User: The target is a DUF2325 domain-containing protein from Paenibacillaceae.

Target sequence: MKLGAQDGKIKKTMTSYQLGHTGGERMKTIAVIGGSQKQTLERLARKQGCSIIFHSGKTGKKREKEFLPILRKADCVVIMAGALNHPSMWTVREVAEKLGKPIVYHQGFGATGALQKGAALIN

Starting binder: SREKIEKLAIKYFRKFQRARKIGDELENELKILHDQYKKAVKKYGKNSKEAKELSKKIGKVIDKHNAVAVLAVKYRRITLRLLNLL

Computed backbone of the complex, before any changes:
């Protein structure tokens, strides 16, 4: 069966995704945005063989500039929905979409639950 | 065959794109609900019936979003593994 014009478009899009995700086996990084449990998250993540980049969600006026380098380093993003103001939440969402990073929301405050949700996106 | 692997990669990439679209729609719904929740808390208080009802709706949409986000990552992973065989 011959490929149509839509398949050619999809092939170009798939190739772009492949180039953006060509990494070997390496330690995966979870960005956790919101809350205050940095040390607990980092300790639990090391036990699971992944690393954490934590940010409280408190920023100055240039939210995108503050979140962009953090999210660029991450393989996925966990948003602590109960601990993050709405402008920061939407900025993180928009930056993650631009970078092609998957997002999950954690409604609780527990570090273990947040990590489990992040791990589901990287395993 | 190479053609069969390519067709499978396209199939799973389309599943990935569909999951991403559903996730985006759920995130837009969350934005609306969060705005409504903020207004309800301001007008009626955080312990009001109105705020609690919106909190429940937000939770249900979050659960759906998180499930489809996991599916999208799964489909992307399958797509990339197939492309690596080419």
């Amino acid at each position: 069966m011959k490929l149509g014009a839509q398949d050619g478009k999809i092939k170009k899009t798939m190739t772009s995704y492949q180039l953006g995700h060509t990494g070997g086996e390496r330690m995966k990084t979870i960005a956790v945005i919101g809350g205050s449990q940095k040390q607990t998250l980092e300790r639990l993540a090391r036990k699971q063989g992944c690393s954490i980049i934590f940010h409280s969600g408190k920023t100055g006026k240039k939210r995108e500039k503050e979140f962009l380098p953090i999210l660029r380093k991450a393989d996925c993003v966990v948003i602590m929905a109960g601990a993050l103001n709405h402008p920061s939440m939407w900025t993180v969402r928009e930056v993650a979409e631009k970078l092609g990073k998957p997002i999950v929301y954690h409604q609780g405050f527990g570090a273990t639950g947040a990590l489990q949700k992040g791990a589901a996106l990287i395993n | 065959s190479r053609e069969k692997i390519e067709k499978l990669a396209i199939k799973y990439f389309r599943k990935f794109q569909r999951a991403r679209k559903i996730g985006d729609e759920l995130e837009n719904e969350l934005k609306i609900l969060h705005d409504q929740y903020k207004k309800a808390v301001k007008k009626y208080g955080k312990n009001s019936k109105e705020a609690k009802e919106l909190s429940k709706k937000i939770g249900k949409v979050i659960d759906k979003h998180n499930a489809v986000a996991v599916l999208a990552v799964k489909y992307r992973r399958i797509t990339l593994r197939l492309l690596n065989l080419l």

Advisor: Every structure and every effect on binding described here comes from computation rather than measurement.

User: What does E3K/F16K do? In the binder's first helix, E3 has no steady contact with the target, and F16 packs against target Y17.

Advisor: Predicted affinity rises, and this variant becomes the parent sequence. K3 makes no lasting contact, while K16 still lies against Y17, probably using the hydrocarbon stretch of lysine. Binder R77 also gains packing on target I122. Both substitutions add positive charge, but their contributions cannot be separated.

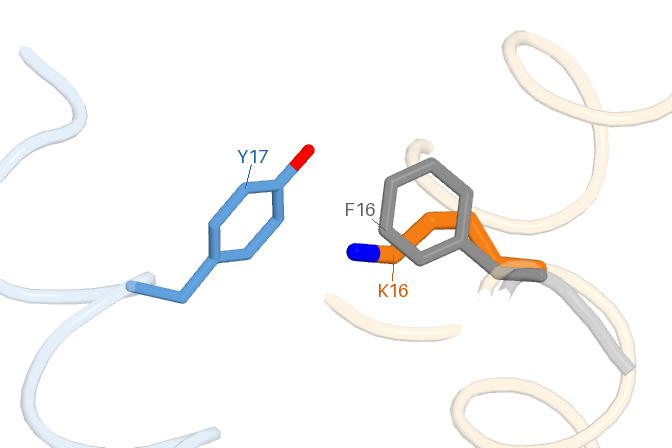
F16K beside target Y17, with the old side chain gray, the new one orange and target residues blue. Here and below, any dashes link polar atoms that lie close in one sampled model; a bond that most other predictions lack is treated as absent in the text.

User: What about K38D/V68Q? K38 grazes target H86, and V68, in the second helix, has no steady partner.

Advisor: The pair is predicted to strengthen binding and is carried forward. D38 hydrogen-bonds to H86, while Q68 makes no stable contact. A carboxylate plausibly suits histidine better than lysine does, though Q68 may also contribute.

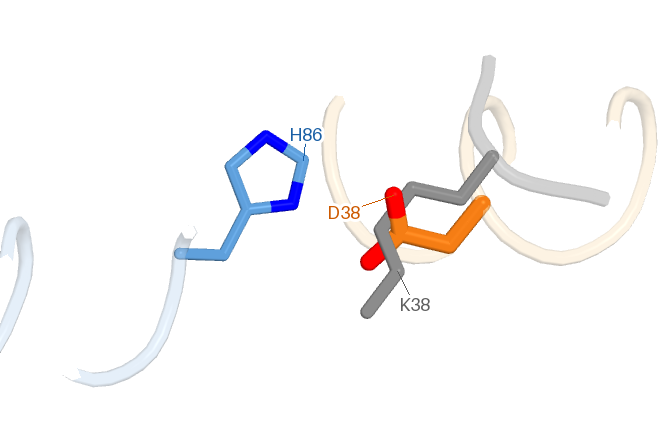
K38D with target H86.

User: And L30I/L83I? L30 rests on target Y105, and L83 on target M14 and Q18.

Advisor: Predicted affinity hardly moves, so the parent sequence stays. I30 only brushes target W90 and Y105, and I83 loses steady contact. Isoleucine branches nearer the backbone and may reach less well, yet the lost packing seems to cost little.

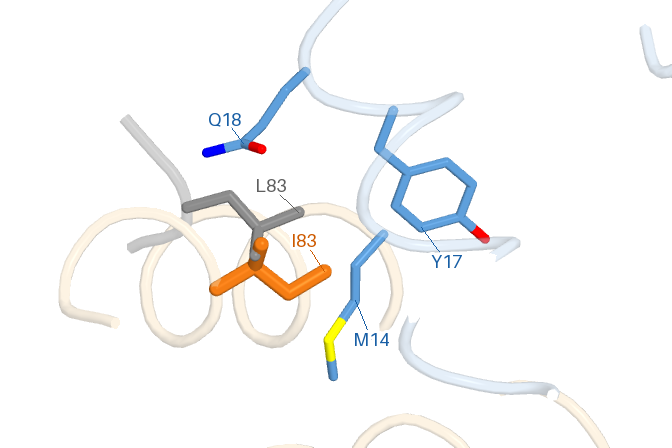
L83I with target M14, Y17 and Q18.

User: How does G59Q/H65W fare? G59 sits just within reach of target Q107, and H65 packs on target Y105.

Advisor: It brings a large predicted loss and is dropped. No reliable binding arrangement emerges, so the new contacts are unknown. Both side chains grow, and either could crowd the target around Y105 and Q107.

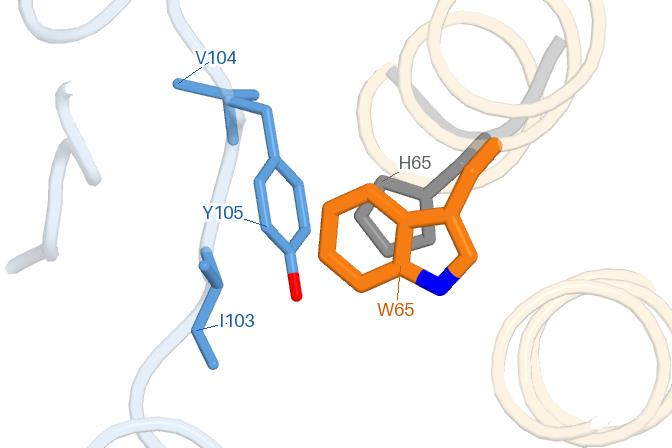
H65W with target I103, V104 and Y105.

User: What happens with R14S/L83M? R14 forms a salt bridge with target D7 and leans on target I10, while L83 meets target M14 and Q18.

Advisor: The variant is predicted to be tolerated, leaving the parent sequence in place. S14 loses its contacts, whereas flexible M83 keeps leucine's partners and adds target T15. Either the salt bridge matters little or the extra packing offsets it.

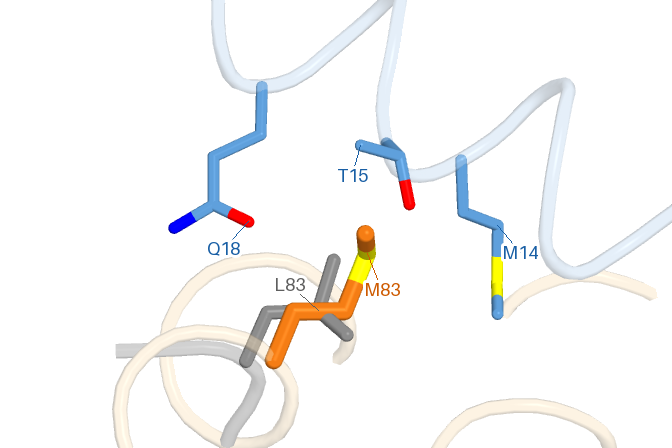
L83M with target M14, T15 and Q18.

User: And A69R/N84S? A69 lightly touches target I103, V104 and L121, and N84 hydrogen-bonds to target Q18.

Advisor: Predicted affinity falls, so neither is kept. R69 gains no firm contact, S84 only skims Q18, and binder V73 comes off target P102. A long, charged side chain may fit this hydrophobic patch poorly, although the lost hydrogen bond could also count.

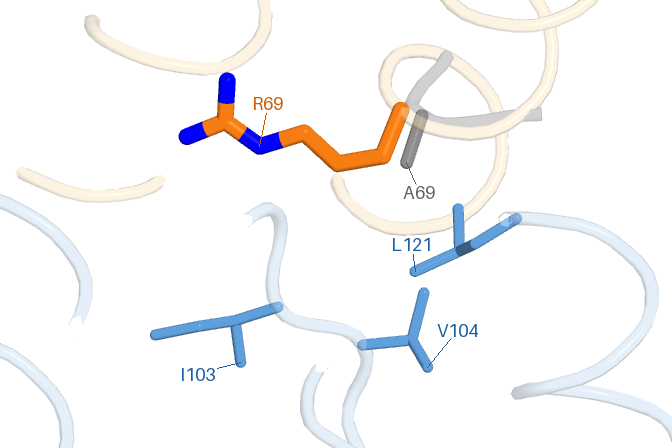
A69R with target I103, V104 and L121.

User: What of I10L/I62E? Binder I10 packs on the target's own I10, and I62 on target Y105 and Q107.

Advisor: This is predicted to weaken binding and is set aside. L10 keeps target I10 and adds target M1. E62 retains Y105 but loses Q107, which shifts its hydrogen bonding from binder S55 to G59 and D63. Placing a carboxylate against the tyrosine ring is a plausible cost, but is not tested alone.

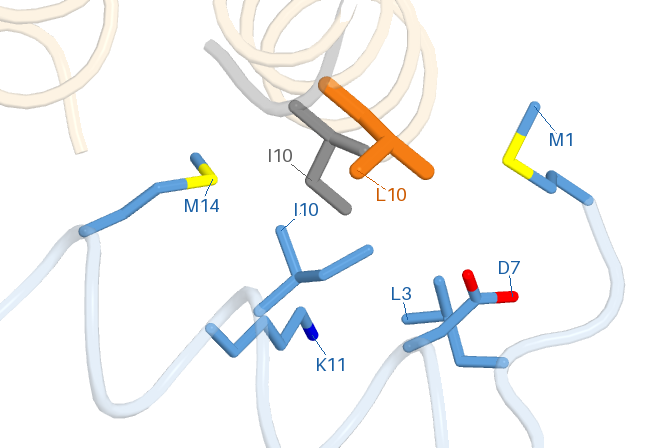
I10L with target M1, L3, D7, I10, K11 and M14.

User: How about L30P/R76Q? L30 packs on target Y105, and R76 both packs against and hydrogen-bonds to target Y17 and H21.

Advisor: It is predicted to be severely damaging and is discarded. P30 has no steady contact, and Q76 keeps only packing on Y17. Proline lacks the backbone NH that a helix needs, so it may distort the first helix. The lost arginine contacts could add to the damage.

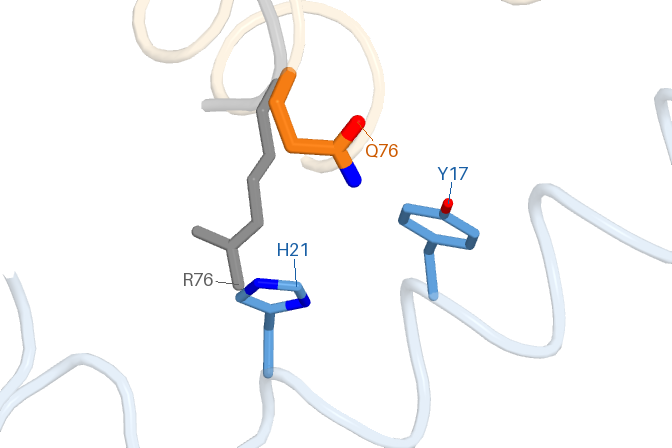
R76Q with target Y17 and H21.

User: And I10Y/N84Q? Binder I10 contacts target I10, and N84 has its hydrogen bond to target Q18.

Advisor: Predicted binding is essentially unchanged, and the parent sequence stands. Neither new residue holds a contact, and the salt bridges to target D7 and K11 disappear. Both positions look forgiving, which shifts suspicion toward A69R and I62E for the earlier losses.

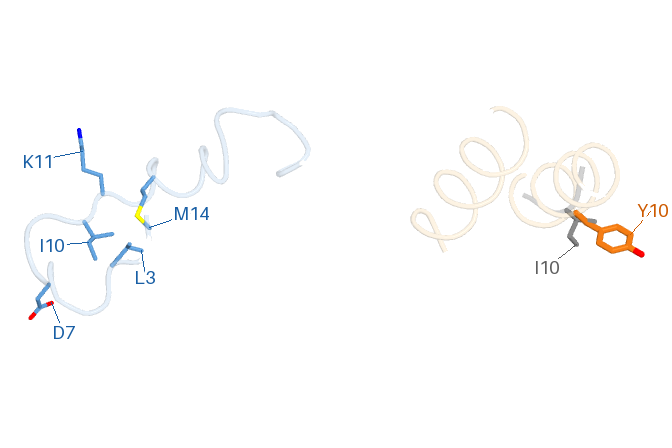
I10Y with target L3, D7, I10, K11 and M14.

User: What does E27F/H34Y do? E27 packs on and hydrogen-bonds to target R93 and Y105, and also forms a salt bridge with R93. H34 packs on target H86, M89 and W90.

Advisor: It gives a predicted gain and becomes the parent sequence. F27 packs on W90, R93 and Y105, Y34 keeps H86 and W90, and binder H65 now hydrogen-bonds to R93. Rings may suit this surface of aromatic and arginine side chains, but neither substitution can be credited alone.

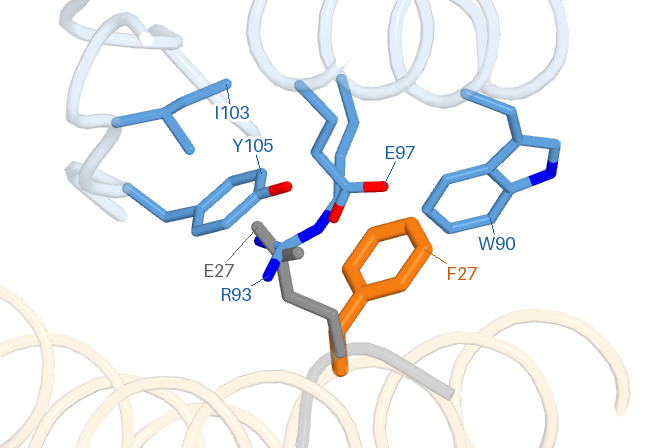
E27F with target W90, R93, E97, I103 and Y105.

User: What about F13Y/Y34K? F13 lies across target I10, T13, M14 and Y17, and Y34 against target H86 and W90.

Advisor: The predicted effect is neutral, and the pair is not adopted. Y13 preserves the packing of phenylalanine. K34 packs on target H86 and M89 and hydrogen-bonds to the backbone of target A81, suggesting that a long polar side chain can replace the ring.

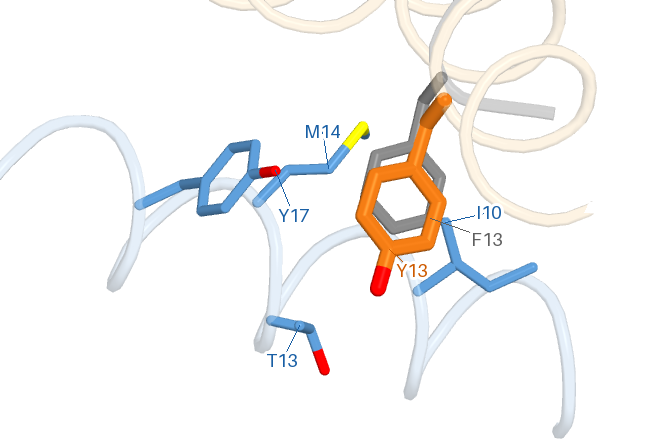
F13Y with target I10, T13, M14 and Y17.

User: And A9I/R76K? A9 is in marginal contact with target M14, and R76 now just packs on target Y17.

Advisor: Predicted affinity holds level, so the parent sequence remains. I9 finds no steady partner, and K76 keeps the Y17 contact, probably because lysine offers a similarly long, positively charged side chain.

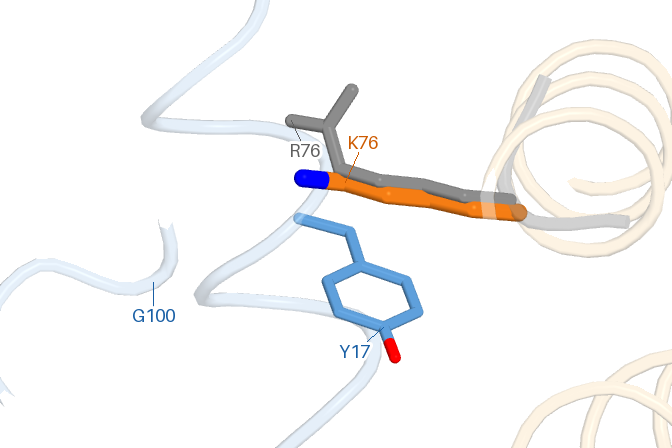
R76K with target Y17 and G100.

User: How does F27Q/S55I fare? F27 packs on target W90, R93 and Y105, and S55 hydrogen-bonds to target Q107, partly through backbone.

Advisor: It is predicted to be tolerated, without displacing the parent sequence. Q27 hydrogen-bonds to R93 and Y105, binder L30 picks up packing on W90 and Y105, and I55 retains the backbone bond to Q107. These contacts may compensate for the missing ring.

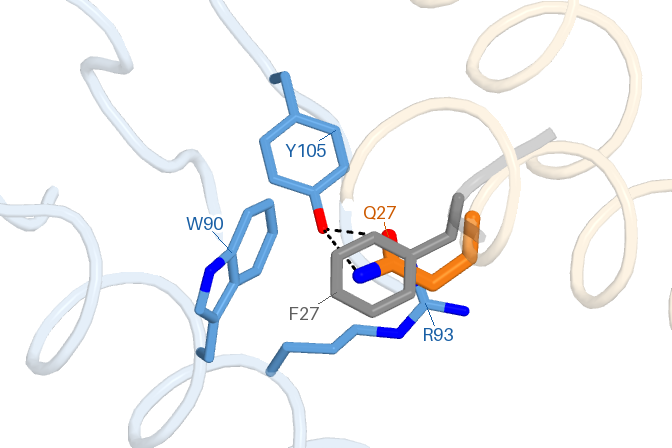
F27Q with target W90, R93 and Y105.

User: What happens with E6K/K31D? E6 forms a salt bridge with target K11, and K31 lies along target W90.

Advisor: There is no clear predicted gain or loss, and neither is kept. The binder shifts, with D31 hydrogen-bonding to target H86 and W90, while K6 loses contact and binder F13 leaves target T13 and M14. Gains in one patch may balance losses in the other.

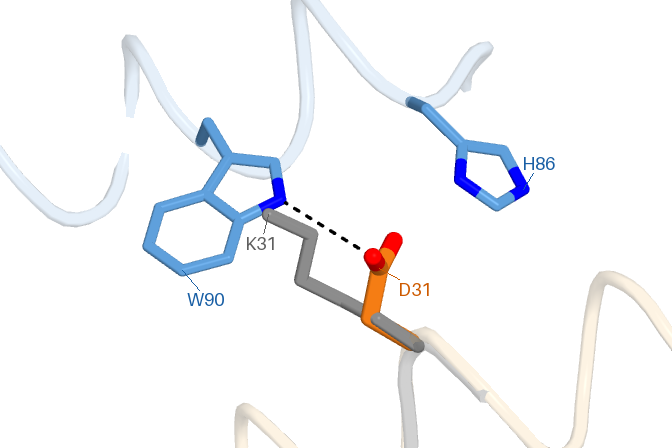
K31D with target H86 and W90, the old binder laid onto the new pose.

User: And E6K/Y34F? The old residues pair with target K11 and pack on target H86 and W90, respectively.

Advisor: Again predicted affinity is about the same, and the parent sequence is retained. K6 makes no steady contact, while F34 packs on target A81, H86, M89 and W90. Both the salt bridge and the tyrosine hydroxyl appear dispensable.

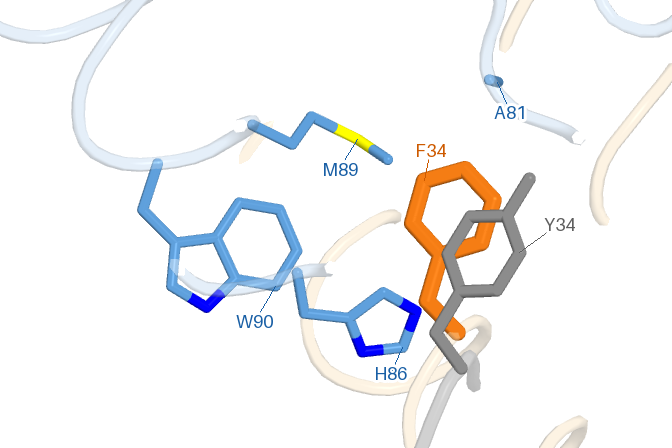
Y34F with target A81, H86, M89 and W90.

User: What about F27H/I62A? F27 sits on target W90, R93 and Y105, and I62 on target Y105 and Q107.

Advisor: Predicted binding stays comparable, so the pair is not carried forward. H27 packs on W90 and R93 and hydrogen-bonds to Y105. A62 keeps only Q107, while binder L30 regains Y105. The earlier I62E result may therefore reflect added charge more than lost bulk.

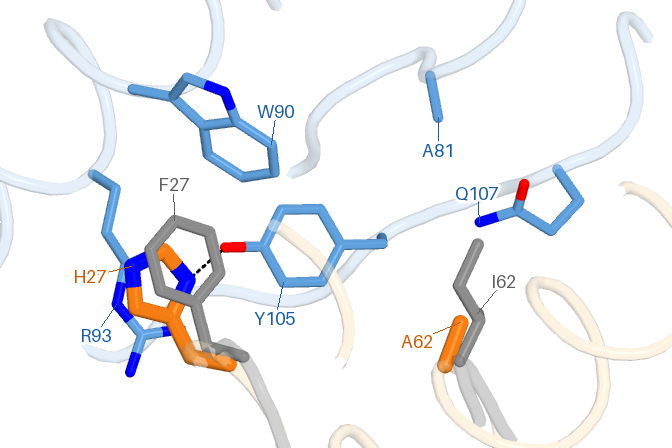
F27H/I62A with target A81, W90, R93, Y105 and Q107.

User: Which design is best overall?

Advisor: The one carrying E3K/F16K/E27F/H34Y/K38D/V68Q, with a large predicted gain over the start and a confidently modelled interface.

Final binder: SRKKIEKLAIKYFRKKQRARKIGDELFNELKILYDQYDKAVKKYGKNSKEAKELSKKIGKVIDKHNAQAVLAVKYRRITLRLLNLL

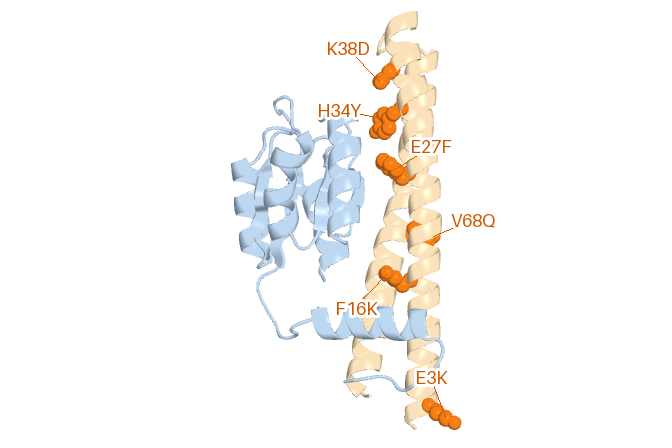
The whole final complex, with the target pale blue, the binder pale orange and side chains that differ from the start as orange spheres.

User: What does this target want from a binder?

Advisor: The predictions favor covering target H86, W90, R93 and Y105. Binder position 27 takes phenylalanine, glutamine or histidine, position 34 an aromatic ring or lysine, and position 38 a hydrogen-bonding aspartate. Around target Y17, they favor a ring at binder 13, lysine at 16, and arginine or lysine at 76. Binder H65, N66 and V73 hold the target stretch from P102 to Y105, though the latter two are never varied. The salt bridges from binder 6 and 14 seem optional.

The predictions argue against proline at binder 30, especially with glutamine at 76, against enlarging 59 and 65 together, and against charge at 62 or 69. Each of these cautions rests on paired substitutions, so the responsible residue is inferred.